# Reading a nanobody interface on a Sulfobacillus isomerase

The starting design is a 114-residue nanobody set against 1-(5-phosphoribosyl)-5-[(5-phosphoribosylamino)methylideneamino] imidazole-4-carboxamide isomerase from Sulfobacillus. Every structure and change in binding described here is predicted, not measured.

Target sequence: MAALEVWPALDLLAGQVVRLTQGDYDRETRYADDPVALLETRLHCMPPRIHLIDLDGARRGEFTAWSVLQRLAVMGVRVEAGGGFRTMGAIDRALAHGAERVILGTRLLSDAHFAQAALRHFGASRLVASLDVRHGRAQVQGWLEEGADALDTWDTLWQVGYRLVNVTDISGDGTLRGLDEHFWQPWTKVPGNVGAGGGIASPDDLRRLESWGIPRAVVGKAWLEGQIDLKEVIPC

Starting nanobody, numbered sequentially rather than by an antibody scheme: QVQLVESGGGLVQAEGSLRLSCLVSGDISNVISMGWYRQAPGKQREFVARIFWDDYKTYADSVRGRFTISKDNSKKTLYLQMGSLQPEDTAVYYCRLRQDPIYWGQGTQVTVSS

This is the structural model for those sequences.
């Protein structure tokens, strides 16, 4: 059985580690002032993988967490970085600073020319499409009006050449309510490398994802609040 | 090489029913899913229902409970049973087959009068 890759999430707002409940900036929880120090405190070694999201960068349209990215990369952490990657230059800079992959959301979903150009310049293994999904619909900004089917959105990106996708169940994100099996069933049937996020609350949820054949889990609130002990699910 | 031909559209009174058919020709041995989509005048095409190769079904919230997607592999035909039809269901309905590449039918008009 293929091993599930666990990617602990660090969402940054004003340099601090936070989580937003269901993506709502008015419902933030703060966990630490320094994301690297938090990891060092929680683990006797650095985790092999980190999902790094710059929430300021996402709102501004320009990634800002360069210092954190570089610190993690120097420590040998595989980083996928997101939040405000809307130009080829920003993507190139993140990869040069040691990011393994760059997470693309808004610009990717709104601009087919950009989506194709990014693949040509950087290759599919360095780019992760990010889909925030509610009621089976991708929360898109510019491709389609609200209500675009999320599976159709991934079909389009797959046809273009994307191979990595992070899918977030928004209704479960930041809630610790556990995985919604009805939400995830269709995602077990699509091509590509799916990263599942939203509602992951326990090691049992990780075992369920693995049993379904989903290759990656993005874990936020559950590791930050201790329902999942990273030392038990990520070998150092 | 794959062709999709929809049929079964027409004019129906509110609260009525229709059954759409989509006849598939060509090789579908690699199909991932088939589905129904619709486009009302002045609106973008939207998802209605999807059936995967293993018969798992998904529906748009607006049609859940009223529409049923099904297929008959021996006849190479996809169906959409539409019940409790309302004027807002008026649209051109398209059949879609998802494999590489994606195929679309030409559409069939459904008009629901009040």
């Amino acid at each position: 059985m293929a091993a599930l890759e666990v990617w602990p999430a660090l969402d940054l707002l004003a340099g601090q580690v936070v989580r937003l409940t269901q993506g709502d900036y008015d419902r933030e929880t703060r966990y630490a002032d320094d994301p690297v120090a938090l990891l060092e405190t929680r683990l006797h070694c650095m985790p092999p993988r980190i999902h790094l999201i710059d929430l300021d960068g996402a709102r501004r349209g320009e990634f800002t967490a360069w210092s954190v990215l570089q610190r993690l990369a120097v420590m040998g952490v595989r980083v996928e970085a997101g939040g405000g990657f809307r130009t080829m230059g920003a993507i190139d800079r993140a990869l040069a600073h040691g990011a393994e992959r760059v997470i693309l959301g808004t610009r990717l979903l709104s601009d087919a020319h950009f989506a194709q150009a990014a693949l040509r310049h950087f290759g599919a293994s360095r780019l992760v499409a990010s889909l925030d999904v509610r009621h089976g619909r991708a929360q898109v900004q510019g491709w389609l009006e609200e209500g675009a089917d999320a599976l159709d959105t991934w079909d389009t990106l797959w046809q273009v050449g994307y191979r990595l996708v992070n899918v977030t169940d928004i209704s479960g994100d930041g809630t610790l309510r556990g995985l919604d099996e009805h939400f995830w069933q269709p995602w077990t049937k699509v091509p590509g490398n799916v990263g599942a996020g939203g509602g992951i609350a326990s090691p049992d949820d990780l075992r369920r994802l693995e049993s379904w054949g989903i290759p990656r889990a993005v874990v936020g609130k559950a590791w930050l609040e201790g329902q999942i002990d990273l030392k038990e699910v990520i070998p150092c | 090489q794959v062709q999709l031909v929809e049929s079964g559209g027409g004019l129906v009174q509110a609260e009525g029913s229709l059954r759409l058919s989509c006849l598939v020709s060509g090789d579908i041995s690699n199909v991932i899913s088939m589905g129904w989509y619709r486009q009302a005048p002045g609106k973008q095409r939207e998802f209605v229902a999807r059936i995967f190769w293993d018969d798992y079904k998904t529906y748009a919230d607006s049609v859940r409970g009223r529409f049923t997607i099904s297929k008959d592999n021996s006849k190479k035909t996809l169906y959409l049973q539409m019940g409790s039809l309302q004027p807002e269901d008026t649209a051109v309905y398209y059949c879609r087959l998802r494999q590489d590449p994606i195929y679309w039918g030409q559409g069939t008009q459904v008009t629901v009068s009040s």

The binder's Arg50 (CDR2), Arg96 and Arg98 (CDR3) form salt bridges with an acidic patch comprising the target's Asp149, Asp152 and Asp155, supported by framework residues Tyr37 and Phe47. In CDR2, Phe52, Asp54 and Tyr56 gather around the target helix bearing Gln185, Pro186 and Lys189. In CDR3, Asp100 and Ile102 meet the target's Gln159.

Each candidate is made from, and compared with, the best design so far, called the current lead.

## 1. Y56F

Is the Y56F candidate expected to keep, gain or lose binding?

Result: Likely to keep it, so the lead stands. Without its hydroxyl, the CDR2 ring still rests on the target's Gln185, Pro186 and Lys189, and adds His182. The hydroxyl appears dispensable.

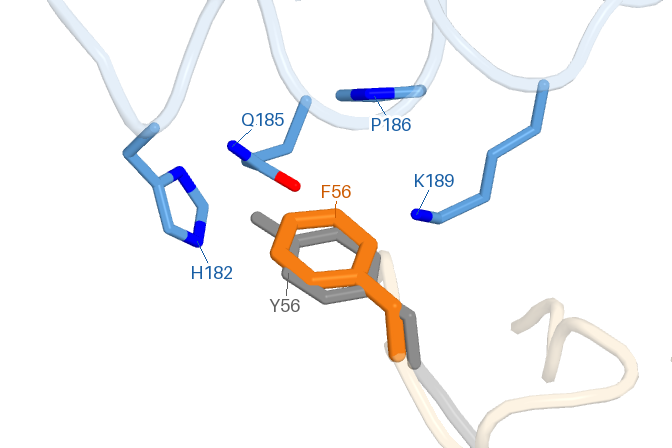
Y56F beside the target's His182, Gln185, Pro186 and Lys189, with the old side chain gray, the new one orange and target residues blue. Each close-up shows one of several predicted models, with close polar atoms joined by dashes; the discussion ignores those that don't recur across predictions.

## 2. D100V

Would D100V leave the nanobody binding any differently?

Result: Yes, far more weakly in the prediction, with no reliable bound arrangement. Asp100 hydrogen-bonds to the target's Gln159, which valine's side chain cannot do. A branched, oily residue may also disturb CDR3 itself.

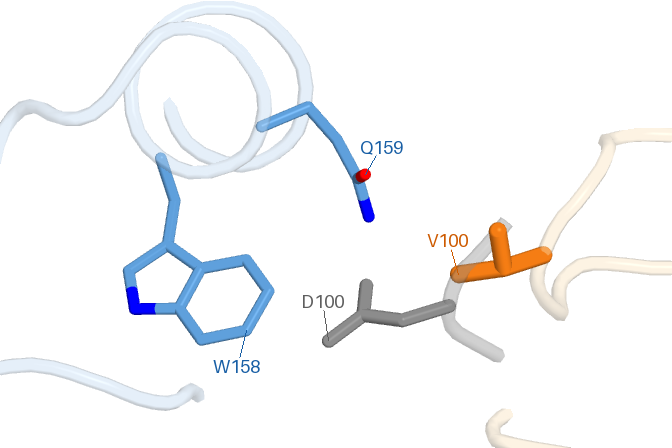
D100V with the target's Trp158 and Gln159.

## 3. D54L and Y56L

How would D54L with Y56L change the interaction?

Result: It is predicted to weaken greatly, leaving the placement uncertain. CDR2 gives up both Asp54's salt bridge to the target's Lys189 and Tyr56's ring against the helix. This candidate cannot separate the two losses.

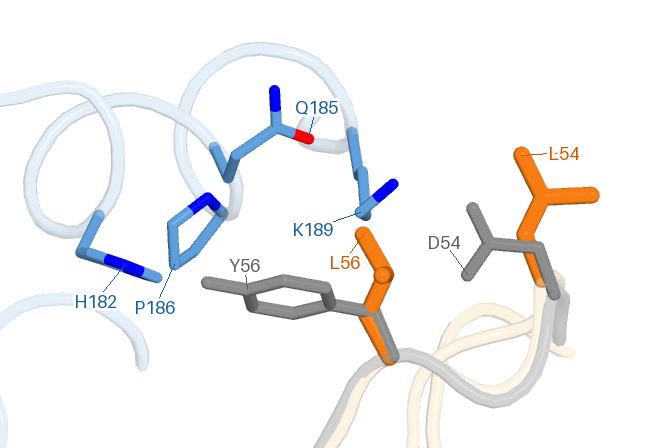
D54L and Y56L laid onto the earlier pose, near the target's Pro186 and Lys189.

## 4. R96K and P101D

Is the candidate with R96K and P101D worse at binding than the current lead?

Result: No, it is predicted to be better, and both CDR3 swaps carry forward. Lys96 keeps arginine's salt bridges to the target's Asp152 and Asp155, while Asp101, like proline, only grazes Gln159. Asp100 loses its hydrogen bond to Gln159, so that bond seems inessential. The contacts do not explain the gain, and neither swap can take sole credit.

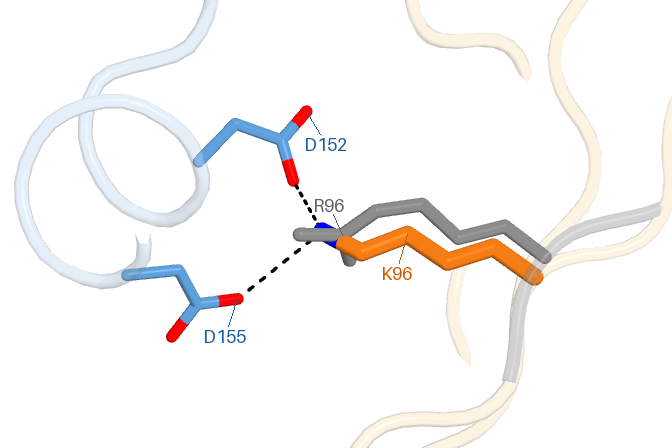
R96K with the target's Asp152 and Asp155.

## 5. F52S

How is binding affected by F52S?

Result: Very negatively in the model, which finds no dependable fit. Phe52 lies against the target's Pro186 and Lys189. Small, polar serine probably leaves the proline ring and lysine's hydrocarbon stem uncovered.

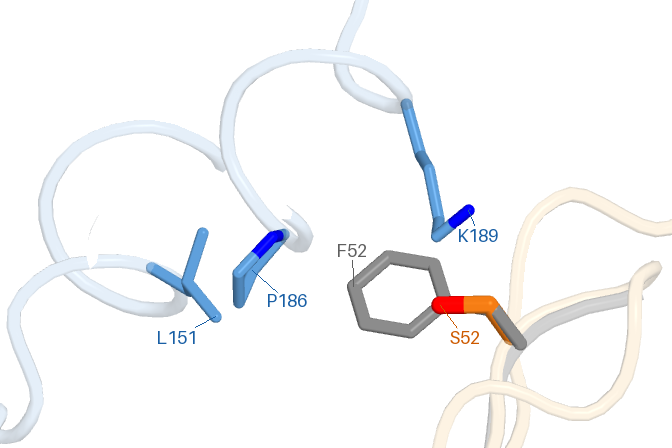
F52S laid onto the earlier pose, with the target's Leu151, Pro186 and Lys189.

## 6. D54P

Does D54P reduce affinity for the target?

Result: Yes, predicted affinity falls sharply, and the complex becomes uncertain. Asp54 both touches the target's Lys189 and pairs with its charge. Proline offers no charge and may also bend CDR2 out of shape.

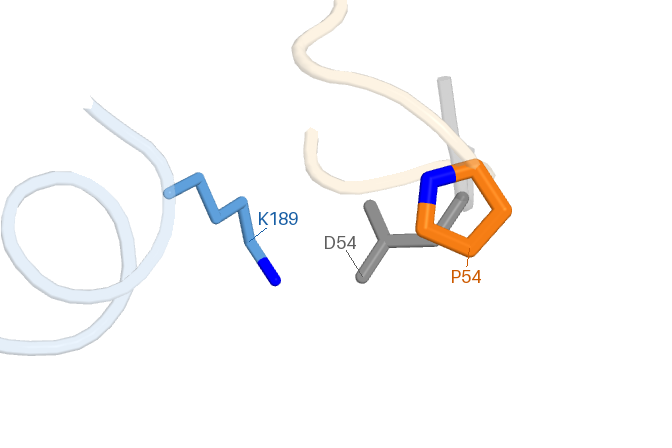
D54P laid onto the earlier pose, beside the target's Lys189.

## 7. Y56R

Is the Y56R candidate expected to keep, gain or lose binding?

Result: Likely to lose a great deal, with no convincing docking. In this lead, Tyr56 covers the target's Gln185, Pro186 and Lys189 and hydrogen-bonds to the backbone of His182. Arginine plausibly suffers from bringing positive charge close to Lys189.

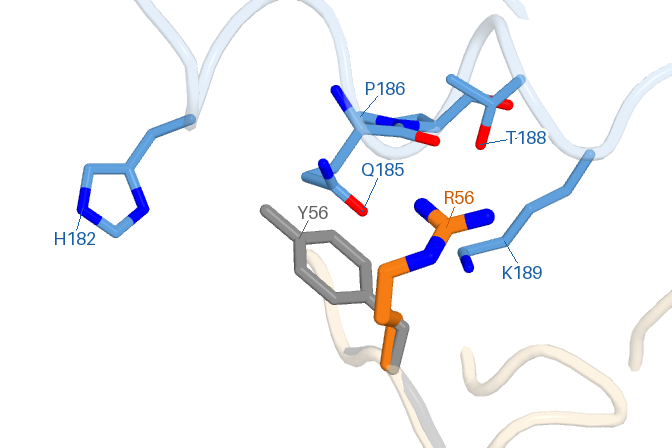
Y56R laid onto the earlier pose, near the target's His182, Pro186 and Lys189.

## 8. Y56L

Would Y56L alone leave the nanobody binding any differently?

Result: No, predicted binding is essentially unchanged, and the lead stays. Leucine loses the bond to the target's His182 but still covers Gln185, Pro186 and Lys189, so nonpolar bulk seems sufficient. This points to D54L as the likelier problem in candidate 3, although the lead has since changed.

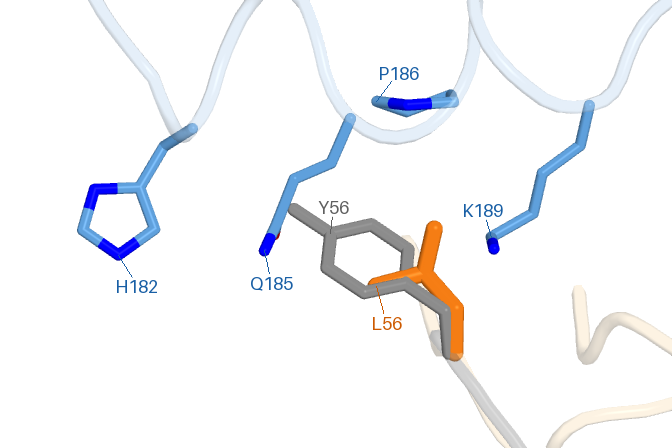
Y56L with the target's His182, Gln185, Pro186 and Lys189.

## 9. D54T and R98A

How would D54T with R98A change the interaction?

Result: It would weaken it severely, by prediction, and no stable placement emerges. Two salt bridges are removed together: Asp54 to the target's Lys189, and Arg98 to the target's Asp155. Either loss could be responsible.

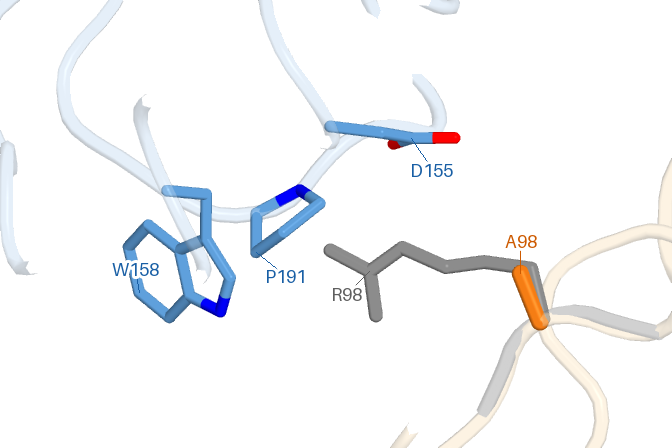
R98A laid onto the earlier pose, with the target's Asp155, Trp158 and Pro191.

## 10. D101T

Is the D101T candidate worse at binding than the current lead?

Result: No, it is computed to be about equivalent, and Asp101 stays. Both side chains merely brush the target's Gln159, suggesting that this edge of CDR3 needs no negative charge.

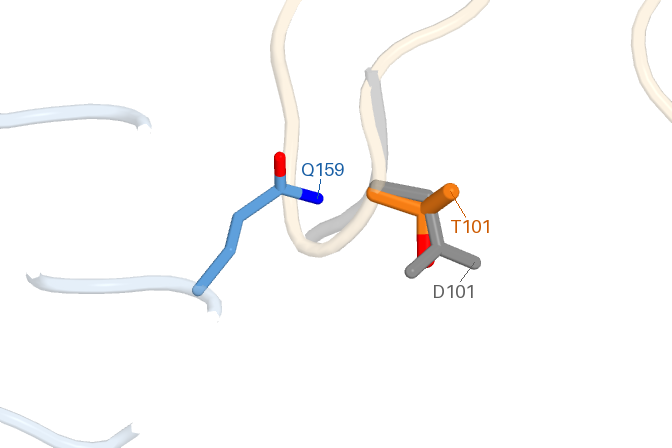
D101T beside the target's Gln159.

## 11. R50I and D101E

How is binding affected by R50I with D101E?

Result: The predicted effect is strongly negative, with no trustworthy pose. Arg50 bridges the target's Asp149 and Asp152 and leans on Leu151, and isoleucine cannot replace those charge pairs. D101E only lengthens a peripheral acid, so R50I is the likelier cause, though it is not tested alone.

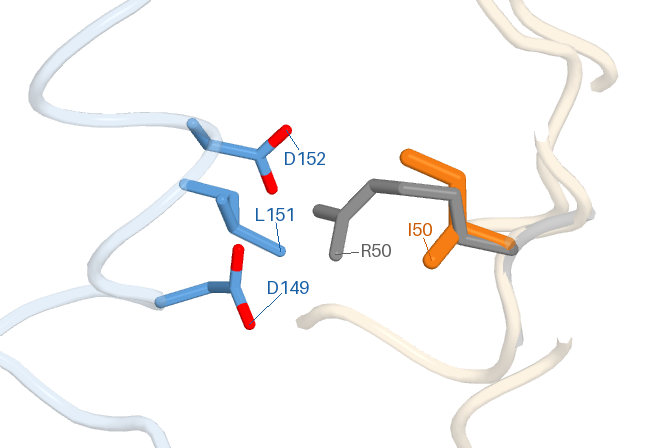
R50I laid onto the earlier pose, with the target's Asp149, Leu151 and Asp152.

## 12. Y56F

Does Y56F, made on the lead carrying Lys96 and Asp101, reduce affinity?

Result: No, it raises predicted affinity, and Phe56 joins the lead. The ring trades a hydrogen bond with the target's His182 backbone for packing against that residue, keeping Gln185, Pro186 and Lys189. The same swap is neutral in candidate 1 with the same new contacts, so the benefit may depend on the surrounding sequence.

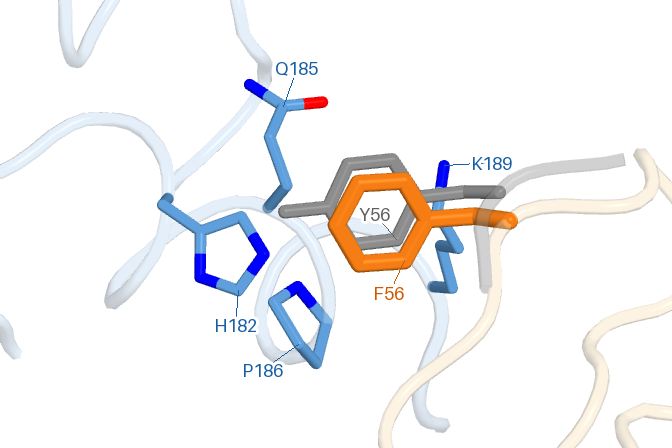
Y56F with the target's His182, Gln185, Pro186 and Lys189.

## 13. S33Y

Is the S33Y candidate expected to keep, gain or lose binding?

Result: Likely to gain a great deal, and it becomes the current lead. Ser33 in CDR1 has no lasting contact, whereas tyrosine reaches the target's Asp155, packing against it and forming a hydrogen bond. This added grip on the acidic patch apparently outweighs a lost hydrogen bond between Asp100's backbone and the target's Gln159.

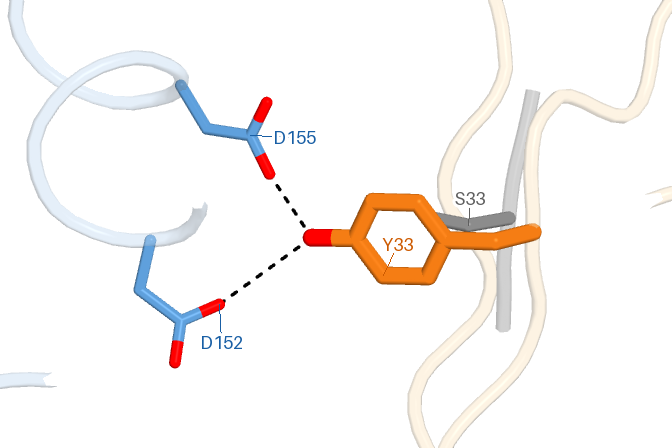
S33Y with the target's Asp152 and Asp155.

## 14. T58R

Would T58R leave the nanobody binding any differently?

Result: Yes, it is modelled to bind far more weakly. Thr58 in CDR2 skims the target's His182 and Pro186, while arginine skims His135, Gly136 and Asp149 instead. The binder's Asp54 and Phe56 stop packing against Lys189, and its Ile32 moves from Pro191 to Lys189. The long side chain seems to shift the interface without earning a firm contact.

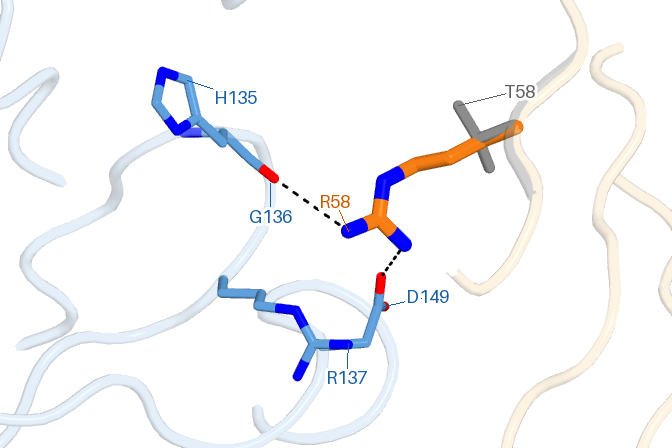
T58R with the old binder laid onto the new pose, near the target's His135, Gly136 and Asp149.

## 15. D54Q and F56Y

How would D54Q with F56Y change the interaction?

Result: A large weakening is predicted, and the binding mode is unresolved. Glutamine cannot reproduce Asp54's salt bridge to the target's Lys189, while F56Y undoes an earlier gain on the same helix. Because earlier leads accommodate Tyr56, the missing charge is the stronger suspect.

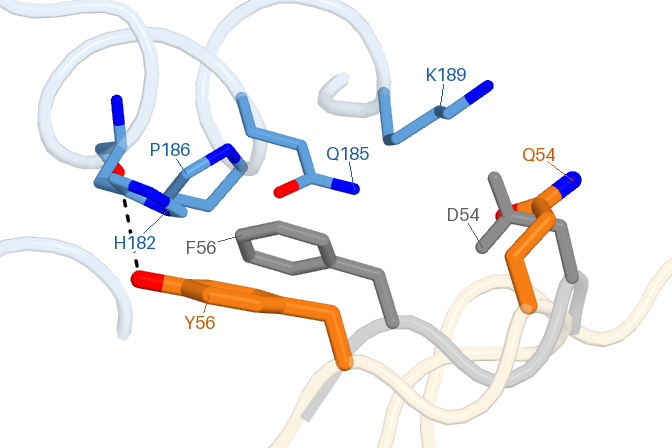
D54Q and F56Y with the target's His182, Gln185, Pro186 and Lys189.

## 16. I32V and F52I

Is the candidate with I32V and F52I worse at binding than the current lead?

Result: Yes, it is predicted to be much worse, without a credible pose. Ile32 in CDR1 rests on the target's Val190 and Pro191, and Phe52 on Pro186 and Lys189. Both replacements are hydrophobic but smaller, so size and shape may matter, though their effects cannot be separated.

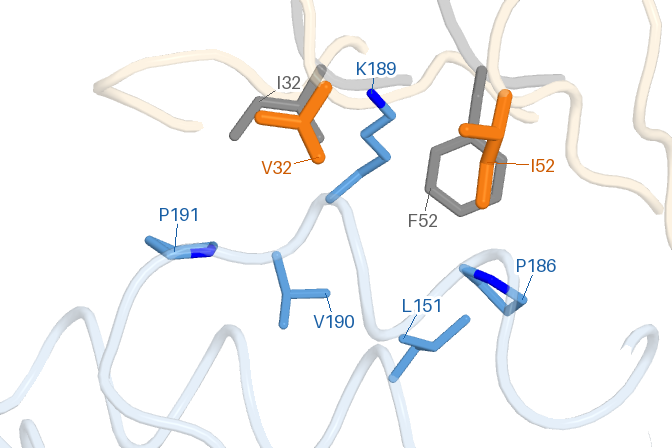
I32V and F52I with the target's Pro186, Lys189, Val190 and Pro191.

## 17. F52D

How is binding affected by F52D?

Result: Very negatively, as computed, with no settled placement. Aspartate might in principle pair with the target's Lys189, but it gives up the ring covering that residue and Pro186. As with serine, losing the broad nonpolar face is the likely cost.

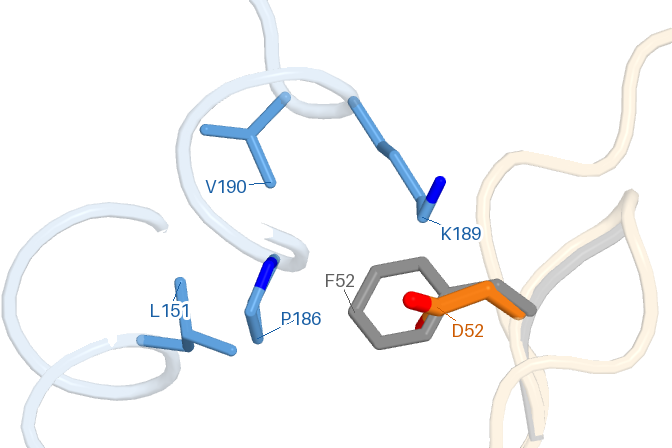
F52D laid onto the earlier pose, with the target's Leu151, Pro186, Lys189 and Val190.

## What this target wants from a binder

The best design is candidate 13, carrying S33Y, Y56F, R96K and P101D. Its interface is confidently modelled, and its predicted binding is far better than the starting design's.

Final sequence: QVQLVESGGGLVQAEGSLRLSCLVSGDISNVIYMGWYRQAPGKQREFVARIFWDDFKTYADSVRGRFTISKDNSKKTLYLQMGSLQPEDTAVYYCKLRQDDIYWGQGTQVTVSS

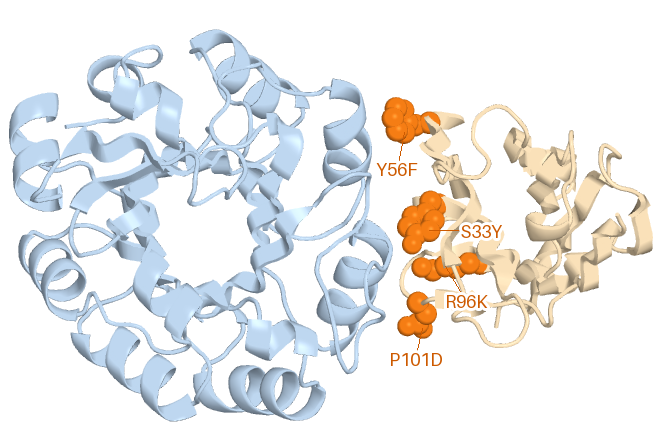
The final complex, with the target pale blue, the binder pale orange and side chains that differ from the start as orange spheres.

At the target's acidic patch, the predictions favor positive side chains and hydrogen-bond donors: the binder's Arg50 facing Asp149 and Asp152, Lys96 facing Asp152 and Asp155, and Arg98 and Tyr33 facing Asp155. Tyr33 gives the largest gain traceable to one swap.

Around the target's Pro186 and Lys189, they favor nonpolar cover alongside a negative charge. That means Phe52, Asp54 and a bulky uncharged residue at 56, where phenylalanine does best and tyrosine and leucine also serve. Binder position 101 appears more forgiving.

They argue against arginine at binder positions 56 or 58, valine at 100, and smaller residues at 52. Every candidate that removes a salt-bridging charge also fares far worse, although most of those carry a second swap.